The target is the SMC-Scp complex subunit ScpB from Actinomycetota.

Target sequence: MKTESAVLTFLLSIHPVQVTVAEVARELVGEDASFLERDATDRAAKSLSGFGLIHLHRNLLSPTRAALRAKELFDL

Starting antibody Fv, with the heavy chain (HC) and light chain (LC) each numbered sequentially: VH: QVQLQESGGGLVQPRGSLKLSCAASGFTFSNYQMNWVRQAPGKGLEWVARISIEVNSYATYYADSVRDRFTISRDDSQSMLYLQMNNLKTEDTGIYYCVRSIPVIQLDYWGQGTTLTVSS VL: DIQLTQSPSSLAVSAGEKVTMNCKSSQNLLYESSGRNFLAWYRQKPGQSPKLLIYWASTRASGVPDRFTGSGSGTDFTLTISSVQAEDLAVYYCKQYYKGYTFGGGTKLEIK

Structure prediction before any mutation:
Amino acid sequence: MKTESAVLTFLLSIHPVQVTVAEVARELVGEDASFLERDATDRAAKSLSGFGLIHLHRNLLSPTRAALRAKELFDL
Amino acid sequence: QVQLQESGGGLVQPRGSLKLSCAASGFTFSNYQMNWVRQAPGKGLEWVARISIEVNSYATYYADSVRDRFTISRDDSQSMLYLQMNNLKTEDTGIYYCVRSIPVIQLDYWGQGTTLTVSS
Amino acid sequence: DIQLTQSPSSLAVSAGEKVTMNCKSSQNLLYESSGRNFLAWYRQKPGQSPKLLIYWASTRASGVPDRFTGSGSGTDFTLTISSVQAEDLAVYYCKQYYKGYTFGGGTKLEIK
């Protein structure tokens, strides 16, 4: 939940820039992120993708149109 | 809109202490890593410290020049960033900027700065 | 620590001229798992806070005019302004974020 929120917020904040899962992990948990921390980030990305909030393609992440619309509607 | 407003600068004697504050608004503060960057008069930029977010247990990072003397902290409930500065030296004199990190894009929003002068 | 050396320390050019400035890193800034260089460029106009221009060595930040171009890889990086404007009077800093954060010493650009 916390990791999912952090990943989604990150992707929304840099849209339309796309990043790899490795880059997300590095930025959220630091340059020396452990395998477990990277794995937790990967699981969060997959969960968000399953809920239709991000696209995950060739390890590149971006928010879906649904996520961008939700940000617009609820950040107001 | 994103706003970062520093305060707490002033004149301090060497070996003194001072705490800087930064009030943040216009974004969800708890989702962003925060930094202090300083600039000595007529000199370049020097990164000072960074504090991460809850998912990384609020990990802190410091430049070697300030390690063990400065402590960065945050209060997410009040959207505040702090820098406790102890055992101050004349070379710590400068403008201190509160700076937001966006991953990848990096230091994207900078405050106006608050001035610290360390002088006898 | 990763050290960044900028050159020249200052220069003066006429409006409309092309400007090139360099940043050299003591260590490789290429992040192999993504193929990106973790180097950014900032502009600080007189009396103002710095503003981000370039990240990933060559990607312009939002709202930055296309006359600003970042290039290079590994340890050698360049910022080019293709046709300098009066408002480009500033000090330009490179910053690495490969490990920790380190700024270069800056290049001061003056307009004749």

Every structure and binding outcome here is a computer prediction, and none has been measured.

The first trial is LC Arg36Tyr, after which the binder is predicted to show a large loss in affinity relative to the starting design, our parent sequence. In CDR-L1, Arg36 lies against target Glu23, forms a salt bridge with it, and hydrogen-bonds to the backbone of target Gln18. With tyrosine, the complex cannot be placed reliably, so we have no new contacts to read. The likely cost is the positive charge, which a phenol ring cannot supply.

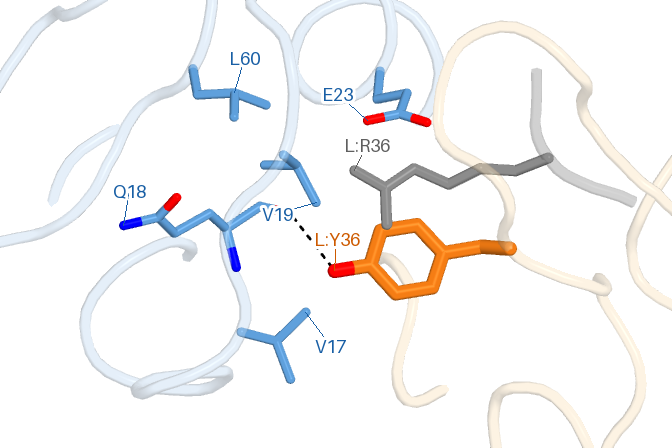
LC Arg36Tyr beside target Gln18, Val19 and Glu23, with the old side chain gray, the new one orange and the target's residues blue, as in all the close-ups. Here and below, any dashes link polar atoms that lie close in one sampled model; only those that persist from model to model count as bonds in the text.

Next is HC Gln106Val, which is computed to bind less well than the parent sequence. This CDR-H3 glutamine only grazes target Glu27. Valine makes no lasting contact, and LC Arg36 no longer rests against Glu23. So little is lost at the site itself that the effect may be indirect, perhaps through a branched side chain altering the loop.

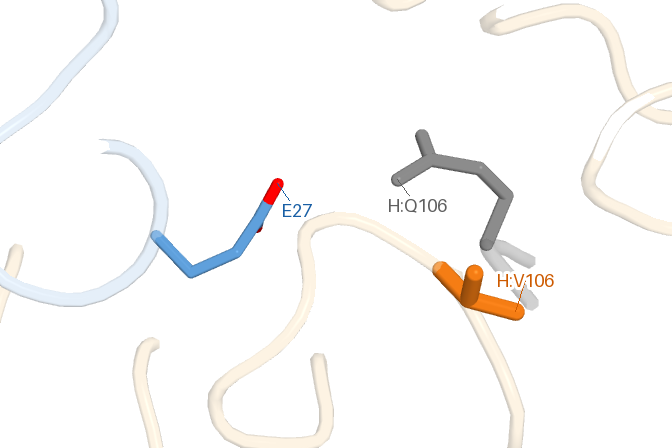
HC Gln106Val near target Glu27.

Under LC Ser34Phe, predicted binding to the target is much worse. Ser34, in CDR-L1, sits against target Glu23 and hydrogen-bonds to it. The phenylalanine variant yields no trustworthy arrangement of the complex. A small hydroxyl suits a close approach to a carboxylate, and we can infer that a bulky ring with no donor does not.

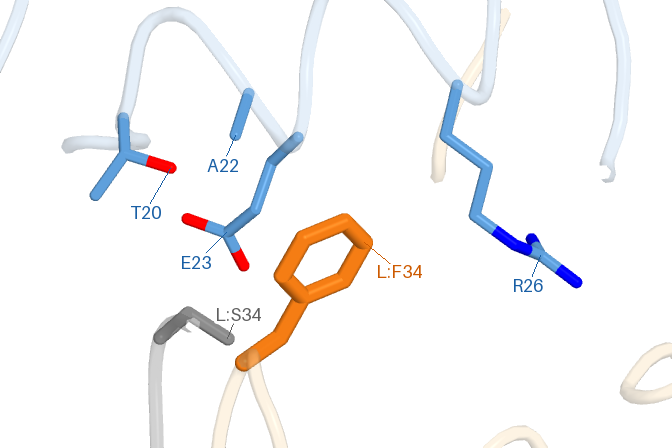
LC Ser34Phe with target Thr20, Ala22, Glu23 and Arg26.

After LC Tyr98Asn, the binder is expected to gain affinity over the parent sequence. This CDR-L3 position hydrogen-bonds to target Arg26 through its own backbone, and asparagine keeps that bond. The differences lie elsewhere: HC Ile102 now meets target Phe10 and Ile14, and HC Val104 meets Glu23, while HC Asn56 loses its hydrogen bond to the Val29 backbone. The smaller side chain may let CDR-H3 settle more closely. This variant becomes the parent sequence.

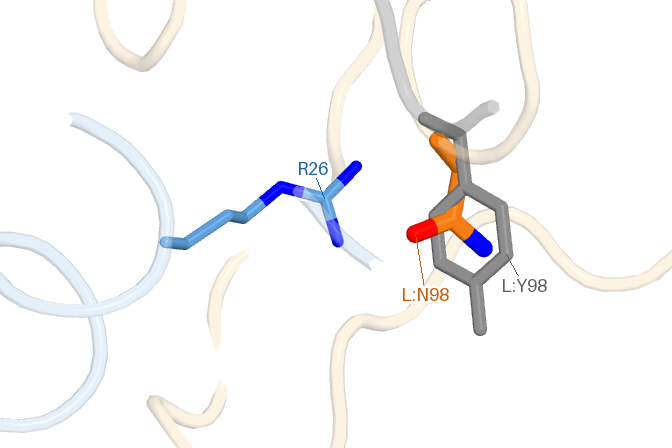
LC Tyr98Asn beside target Arg26.

Set against that new parent, HC Ile105Thr is predicted to be far worse. Ile105, in CDR-H3, covers target Ile14 and Val17. Threonine instead lies against Glu27 and hydrogen-bonds to it through both side chain and backbone. The binder moves on the target, and HC Ile102 leaves Ile14 as HC Asn31 picks up bonds to Ser5 and Thr9. The new hydrogen bonds apparently do not repay the lost hydrophobic contact.

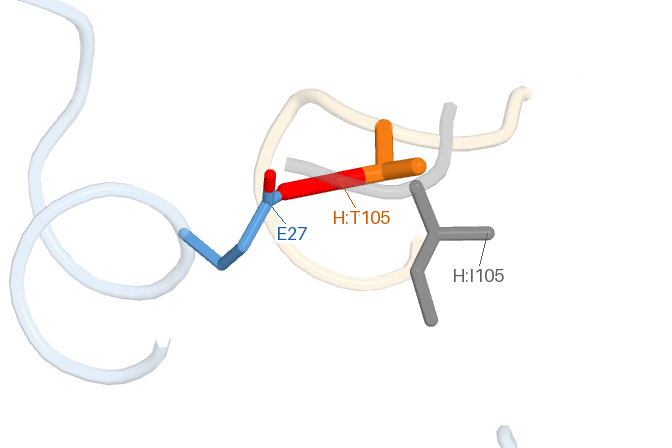
HC Ile105Thr near target Glu27, with the old binder superimposed on the new pose.

With HC Asn56Gly, modelled binding is much weaker. Asn56, in CDR-H2, rests on target Leu28 and Val29, whereas glycine only brushes those residues and Glu37. HC Ile53 reaches Leu28, but HC Val55 comes off Ala6 and HC Val104 comes off Arg26. Removing the side chain probably takes away support at this edge and loosens the loop.

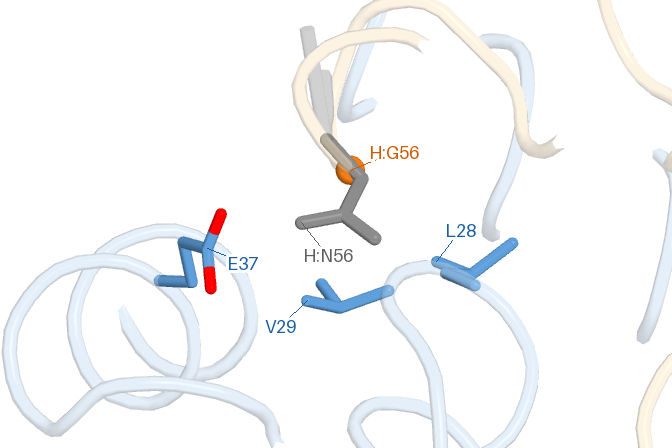
HC Asn56Gly with target Leu28, Val29 and Glu37, the old binder overlaid on the new pose.

After LC Tyr31Thr, we see a large predicted drop in affinity. The CDR-L1 tyrosine lies against target Arg26, and an aromatic face is a good partner for arginine's flat, charged end. Threonine makes no persistent contact, presumably because it is too short. HC Asn56 recovers its bond to the Val29 backbone, but that does not compensate.

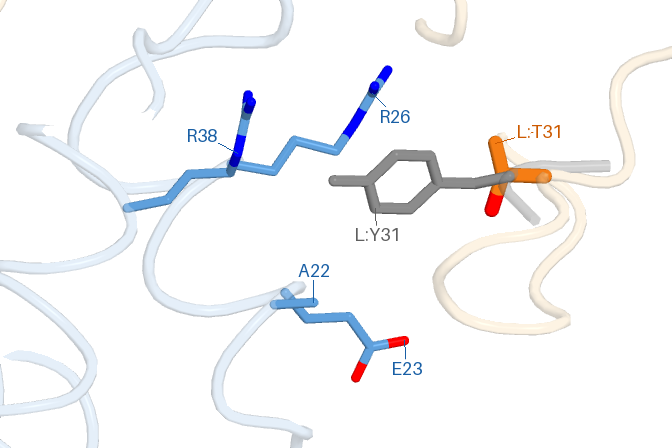
LC Tyr31Thr with target Ala22, Glu23, Arg26 and Arg38.

LC Tyr97Trp, compared with the parent sequence, is computed to be much worse. The backbone of Tyr97, in CDR-L3, hydrogen-bonds to target Arg26, while tryptophan keeps only a glancing contact. The binder repositions, with HC Val104 leaving Glu23 and Arg26 and HC Ile102 leaving Ile14. Even a backbone bond depends on its side chain fitting, and the larger ring may not fit here.

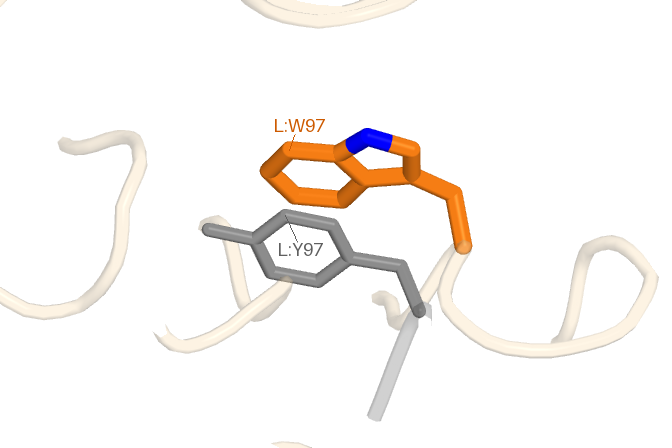
LC Tyr97Trp, with no target residue close enough to be drawn.

Under HC Pro103Phe/LC Ser34Asn, predicted binding is far worse. Pro103, in CDR-H3, touches target Glu27, and phenylalanine extends that contact to Ala6, Phe10 and Leu28. Asn34 keeps the serine's contact and hydrogen bond with Glu23. Yet the binder sits differently, and HC Val55 loses Ala6 while HC Ile102 loses Ile14. A bulky ring in place of a rigid proline could explain this, but we cannot separate the two substitutions.

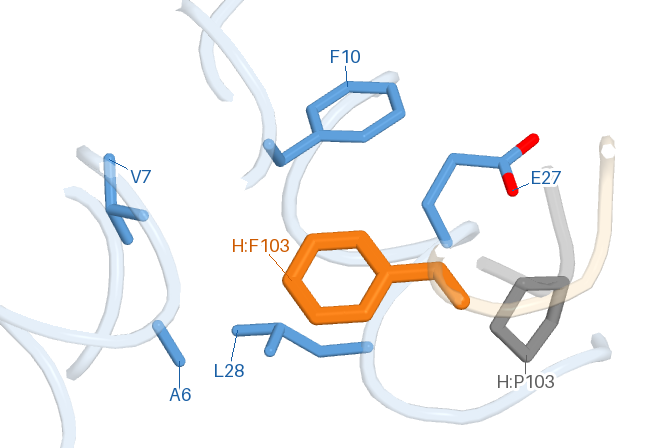
HC Pro103Phe with target Ala6, Phe10, Glu27 and Leu28, the old binder superimposed on the new pose.

After HC Gln106Gly/Asp108Glu, the binder is predicted to gain affinity. Neither CDR-H3 position holds a contact with the target, before or after, and the one change at the interface is that HC Val104 loses Phe10. The contacts do not explain the gain. Glycine might allow a loop shape that valine did not, but neither substitution can take the credit alone. Both enter the parent sequence.

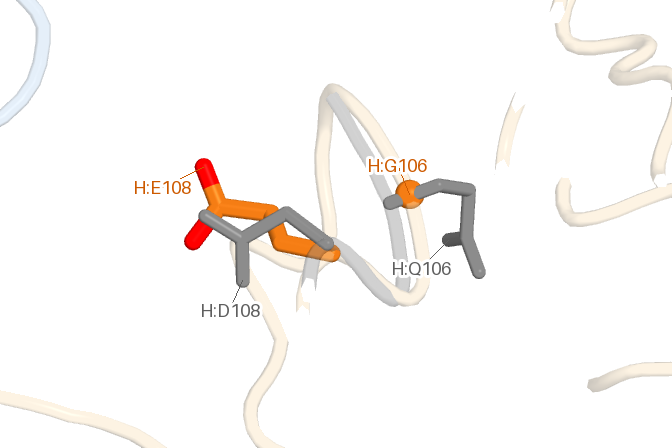
HC Gln106Gly/Asp108Glu, with no target residue within drawing range.

Relative to this parent, HC Tyr32Leu is expected to bind less well. The CDR-H1 tyrosine just reaches target Ser13, and leucine has no stable contact. A new hydrogen bond appears between LC Tyr31 and target Arg38. The ring may matter for its reach, or for supporting the neighbouring loops.

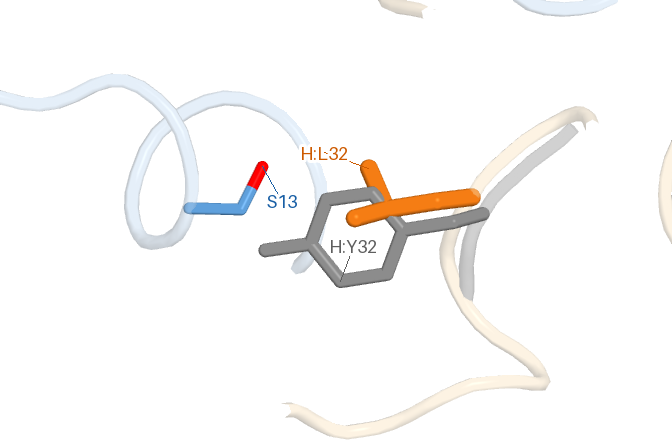
HC Tyr32Leu near target Ser13.

With LC Tyr101Asp, modelled binding to the target is better. Neither residue at this CDR-L3 position engages the target, although HC Tyr32 now rests more fully against Ser13. The benefit seems indirect, and we have no salt bridge to attribute it to. Asp101 is carried forward in the parent sequence.

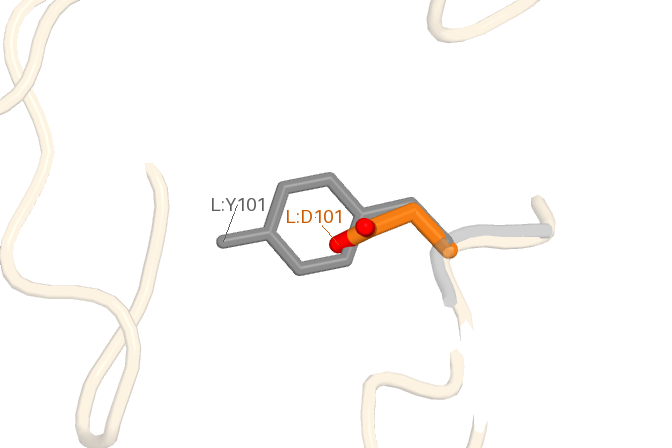
LC Tyr101Asp, with no target residue near enough to appear.

After HC Gln33Tyr, the binder is computed to lose affinity. Gln33, in CDR-H1, hydrogen-bonds to the backbone of target Glu27. Tyrosine makes that bond too, and adds contact with the same residue, so the contacts alone do not account for the loss. Perhaps the flexible amide satisfies the backbone with less strain than a rigid ring.

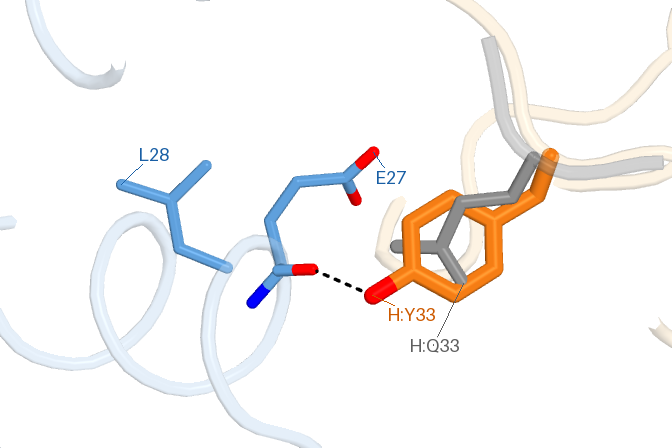
HC Gln33Tyr beside target Glu27 and Leu28.

HC Ile102Val is predicted to be about equivalent to the parent sequence. Both side chains at this CDR-H3 position lie against target Phe10 and Ile14, which suggests that the patch needs a branched hydrophobic partner but can spare a carbon. The parent keeps its isoleucine.

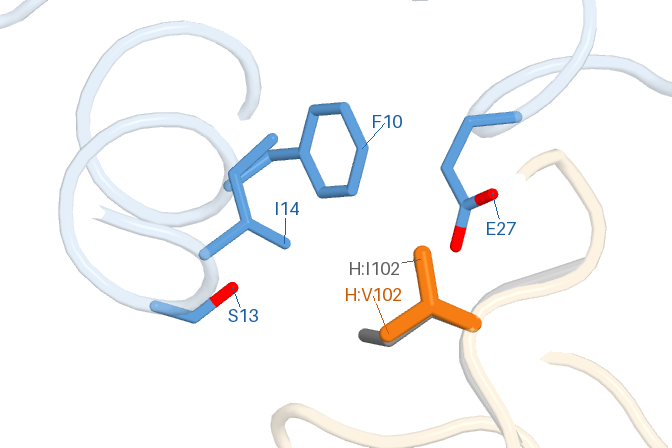
HC Ile102Val with target Phe10, Ser13, Ile14 and Glu27.

Under LC Ser34Lys/Phe38Trp, expected binding is much worse. Ser34 touches target Thr20 and Glu23 and hydrogen-bonds to the latter, and lysine keeps none of this. Trp38, also in CDR-L1, retains the phenylalanine's contact with Arg26 and adds Glu23, while HC Val104 loses Arg26 and regains Phe10. LC Glu32 gains a salt bridge to target Arg38. Losing the serine's bond is a plausible cost, though the tryptophan may also contribute.

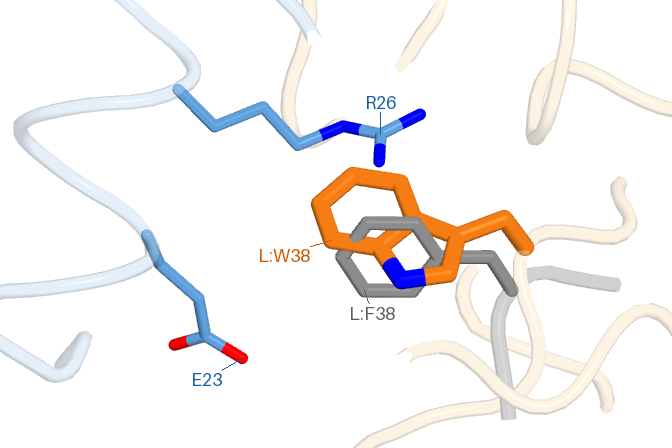
LC Phe38Trp beside target Glu23 and Arg26.

After LC Tyr31His/Arg36Trp, the binder shows a large predicted loss in affinity. In the parent, Tyr31 covers target Arg26, and Arg36 holds Glu23 and the Gln18 backbone. The variant has no dependable docked structure. We cannot divide the blame, although the result agrees with the earlier losses at each position, and once again an aromatic ring has displaced the charge that pairs with Glu23.

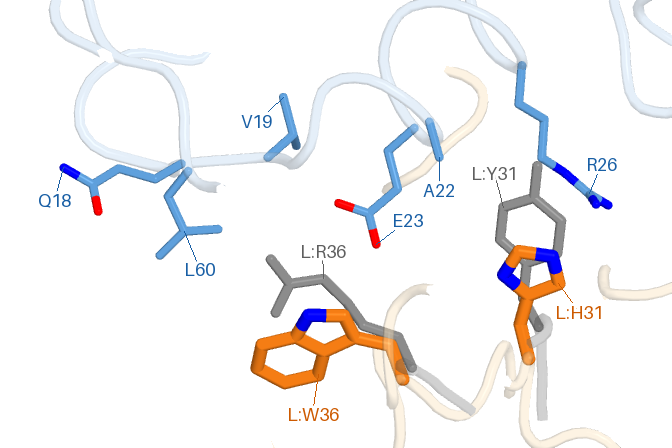
LC Tyr31His/Arg36Trp with target Gln18, Glu23 and Arg26, the variant overlaid on the earlier design's pose.

Against the parent sequence, LC Ser34Arg is computed to be worse. Arginine could in principle pair with target Glu23, but it makes no sustained contact, and the serine's interactions with Thr20 and Glu23 disappear. LC Tyr31 gains contact with Glu23 as HC Val104 loses it. As with lysine, a complementary charge seems of little use on a side chain too long for the site.

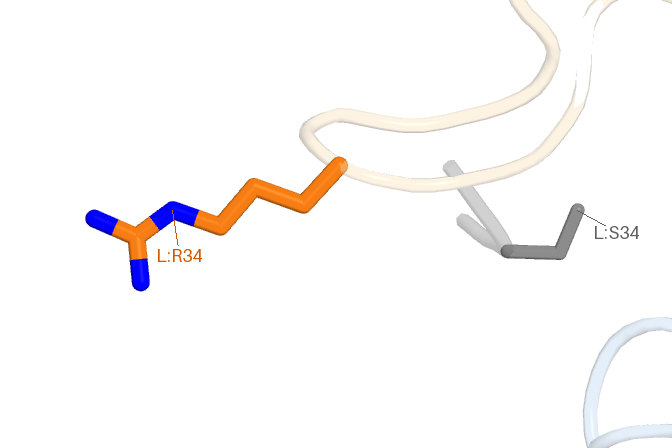
LC Ser34Arg with the old binder superimposed on the new pose and no target residue close enough to be drawn.

Under HC Tyr32Asp, predicted binding is worse. Tyr32 now leans on target Ser13, and aspartate fails to keep that contact. A nonpolar and a charged replacement have both lost it, which points to the size and shape of the ring as the useful feature.

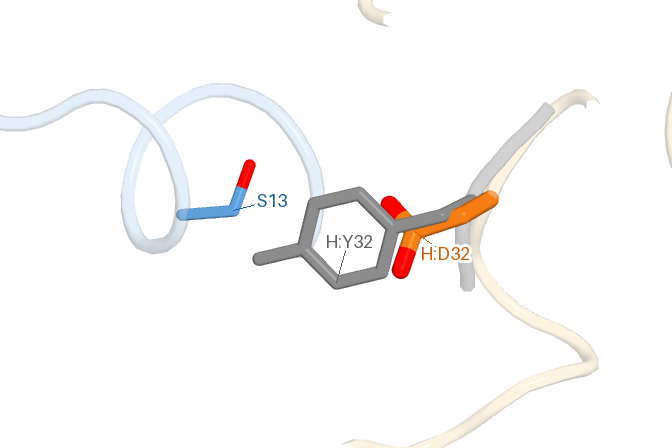
HC Tyr32Asp near target Ser13.

The best design overall therefore carries HC Gln106Gly/Asp108Glu and LC Tyr98Asn/Tyr101Asp. It is predicted to bind far better than the starting design, and its interface is modelled with confidence.

Final sequence: VH: QVQLQESGGGLVQPRGSLKLSCAASGFTFSNYQMNWVRQAPGKGLEWVARISIEVNSYATYYADSVRDRFTISRDDSQSMLYLQMNNLKTEDTGIYYCVRSIPVIGLEYWGQGTTLTVSS VL: DIQLTQSPSSLAVSAGEKVTMNCKSSQNLLYESSGRNFLAWYRQKPGQSPKLLIYWASTRASGVPDRFTGSGSGTDFTLTISSVQAEDLAVYYCKQYNKGDTFGGGTKLEIK

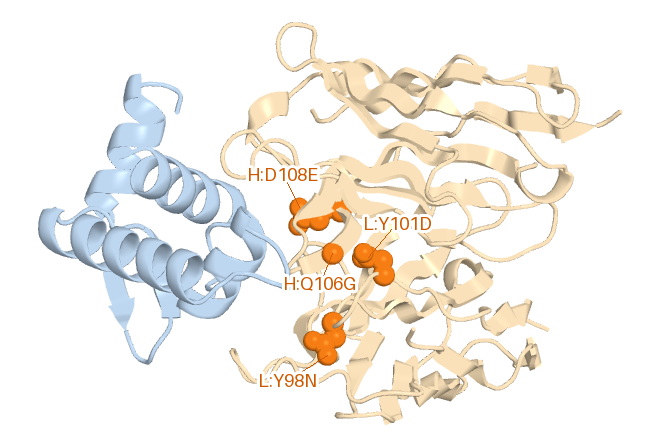
The whole final complex, with the target pale blue, the binder pale orange and the side chains that differ from the start shown as orange spheres.

So what does this target want from a binder? The predictions favor a close fit to the helix carrying target Glu23, Arg26 and Glu27. For Glu23, that means arginine at LC 36 and a small hydrogen-bond donor at LC 34, where serine is the supported choice. For Arg26, it means the aromatic rings of LC Tyr31 and Phe38, with backbone hydrogen bonds from LC Tyr97 and Asn98. Glu27 is met by HC Pro103 and Val104, and its backbone by HC Gln33.

Alongside, the predictions favor branched hydrophobic side chains over target Phe10 and Ile14: isoleucine or valine at HC 102, and isoleucine at HC 105. At the edges, they favor keeping HC Tyr32 against Ser13 and HC Asn56 against Leu28 and Val29. LC Trp56 also covers Val17 and Val19, though no trial tests it.

The predictions argue against long or bulky residues at LC 34, aromatic replacements for LC Arg36, larger rings at LC 97 or HC 33, a polar residue at HC 105, and trimming side chains that already rest on the target. Added contacts alone are a poor guide. The computed gains all come from CDR-H3 and CDR-L3 positions whose side chains do little or no direct binding, so the predictions favor preserving the contact residues and varying the ones around them.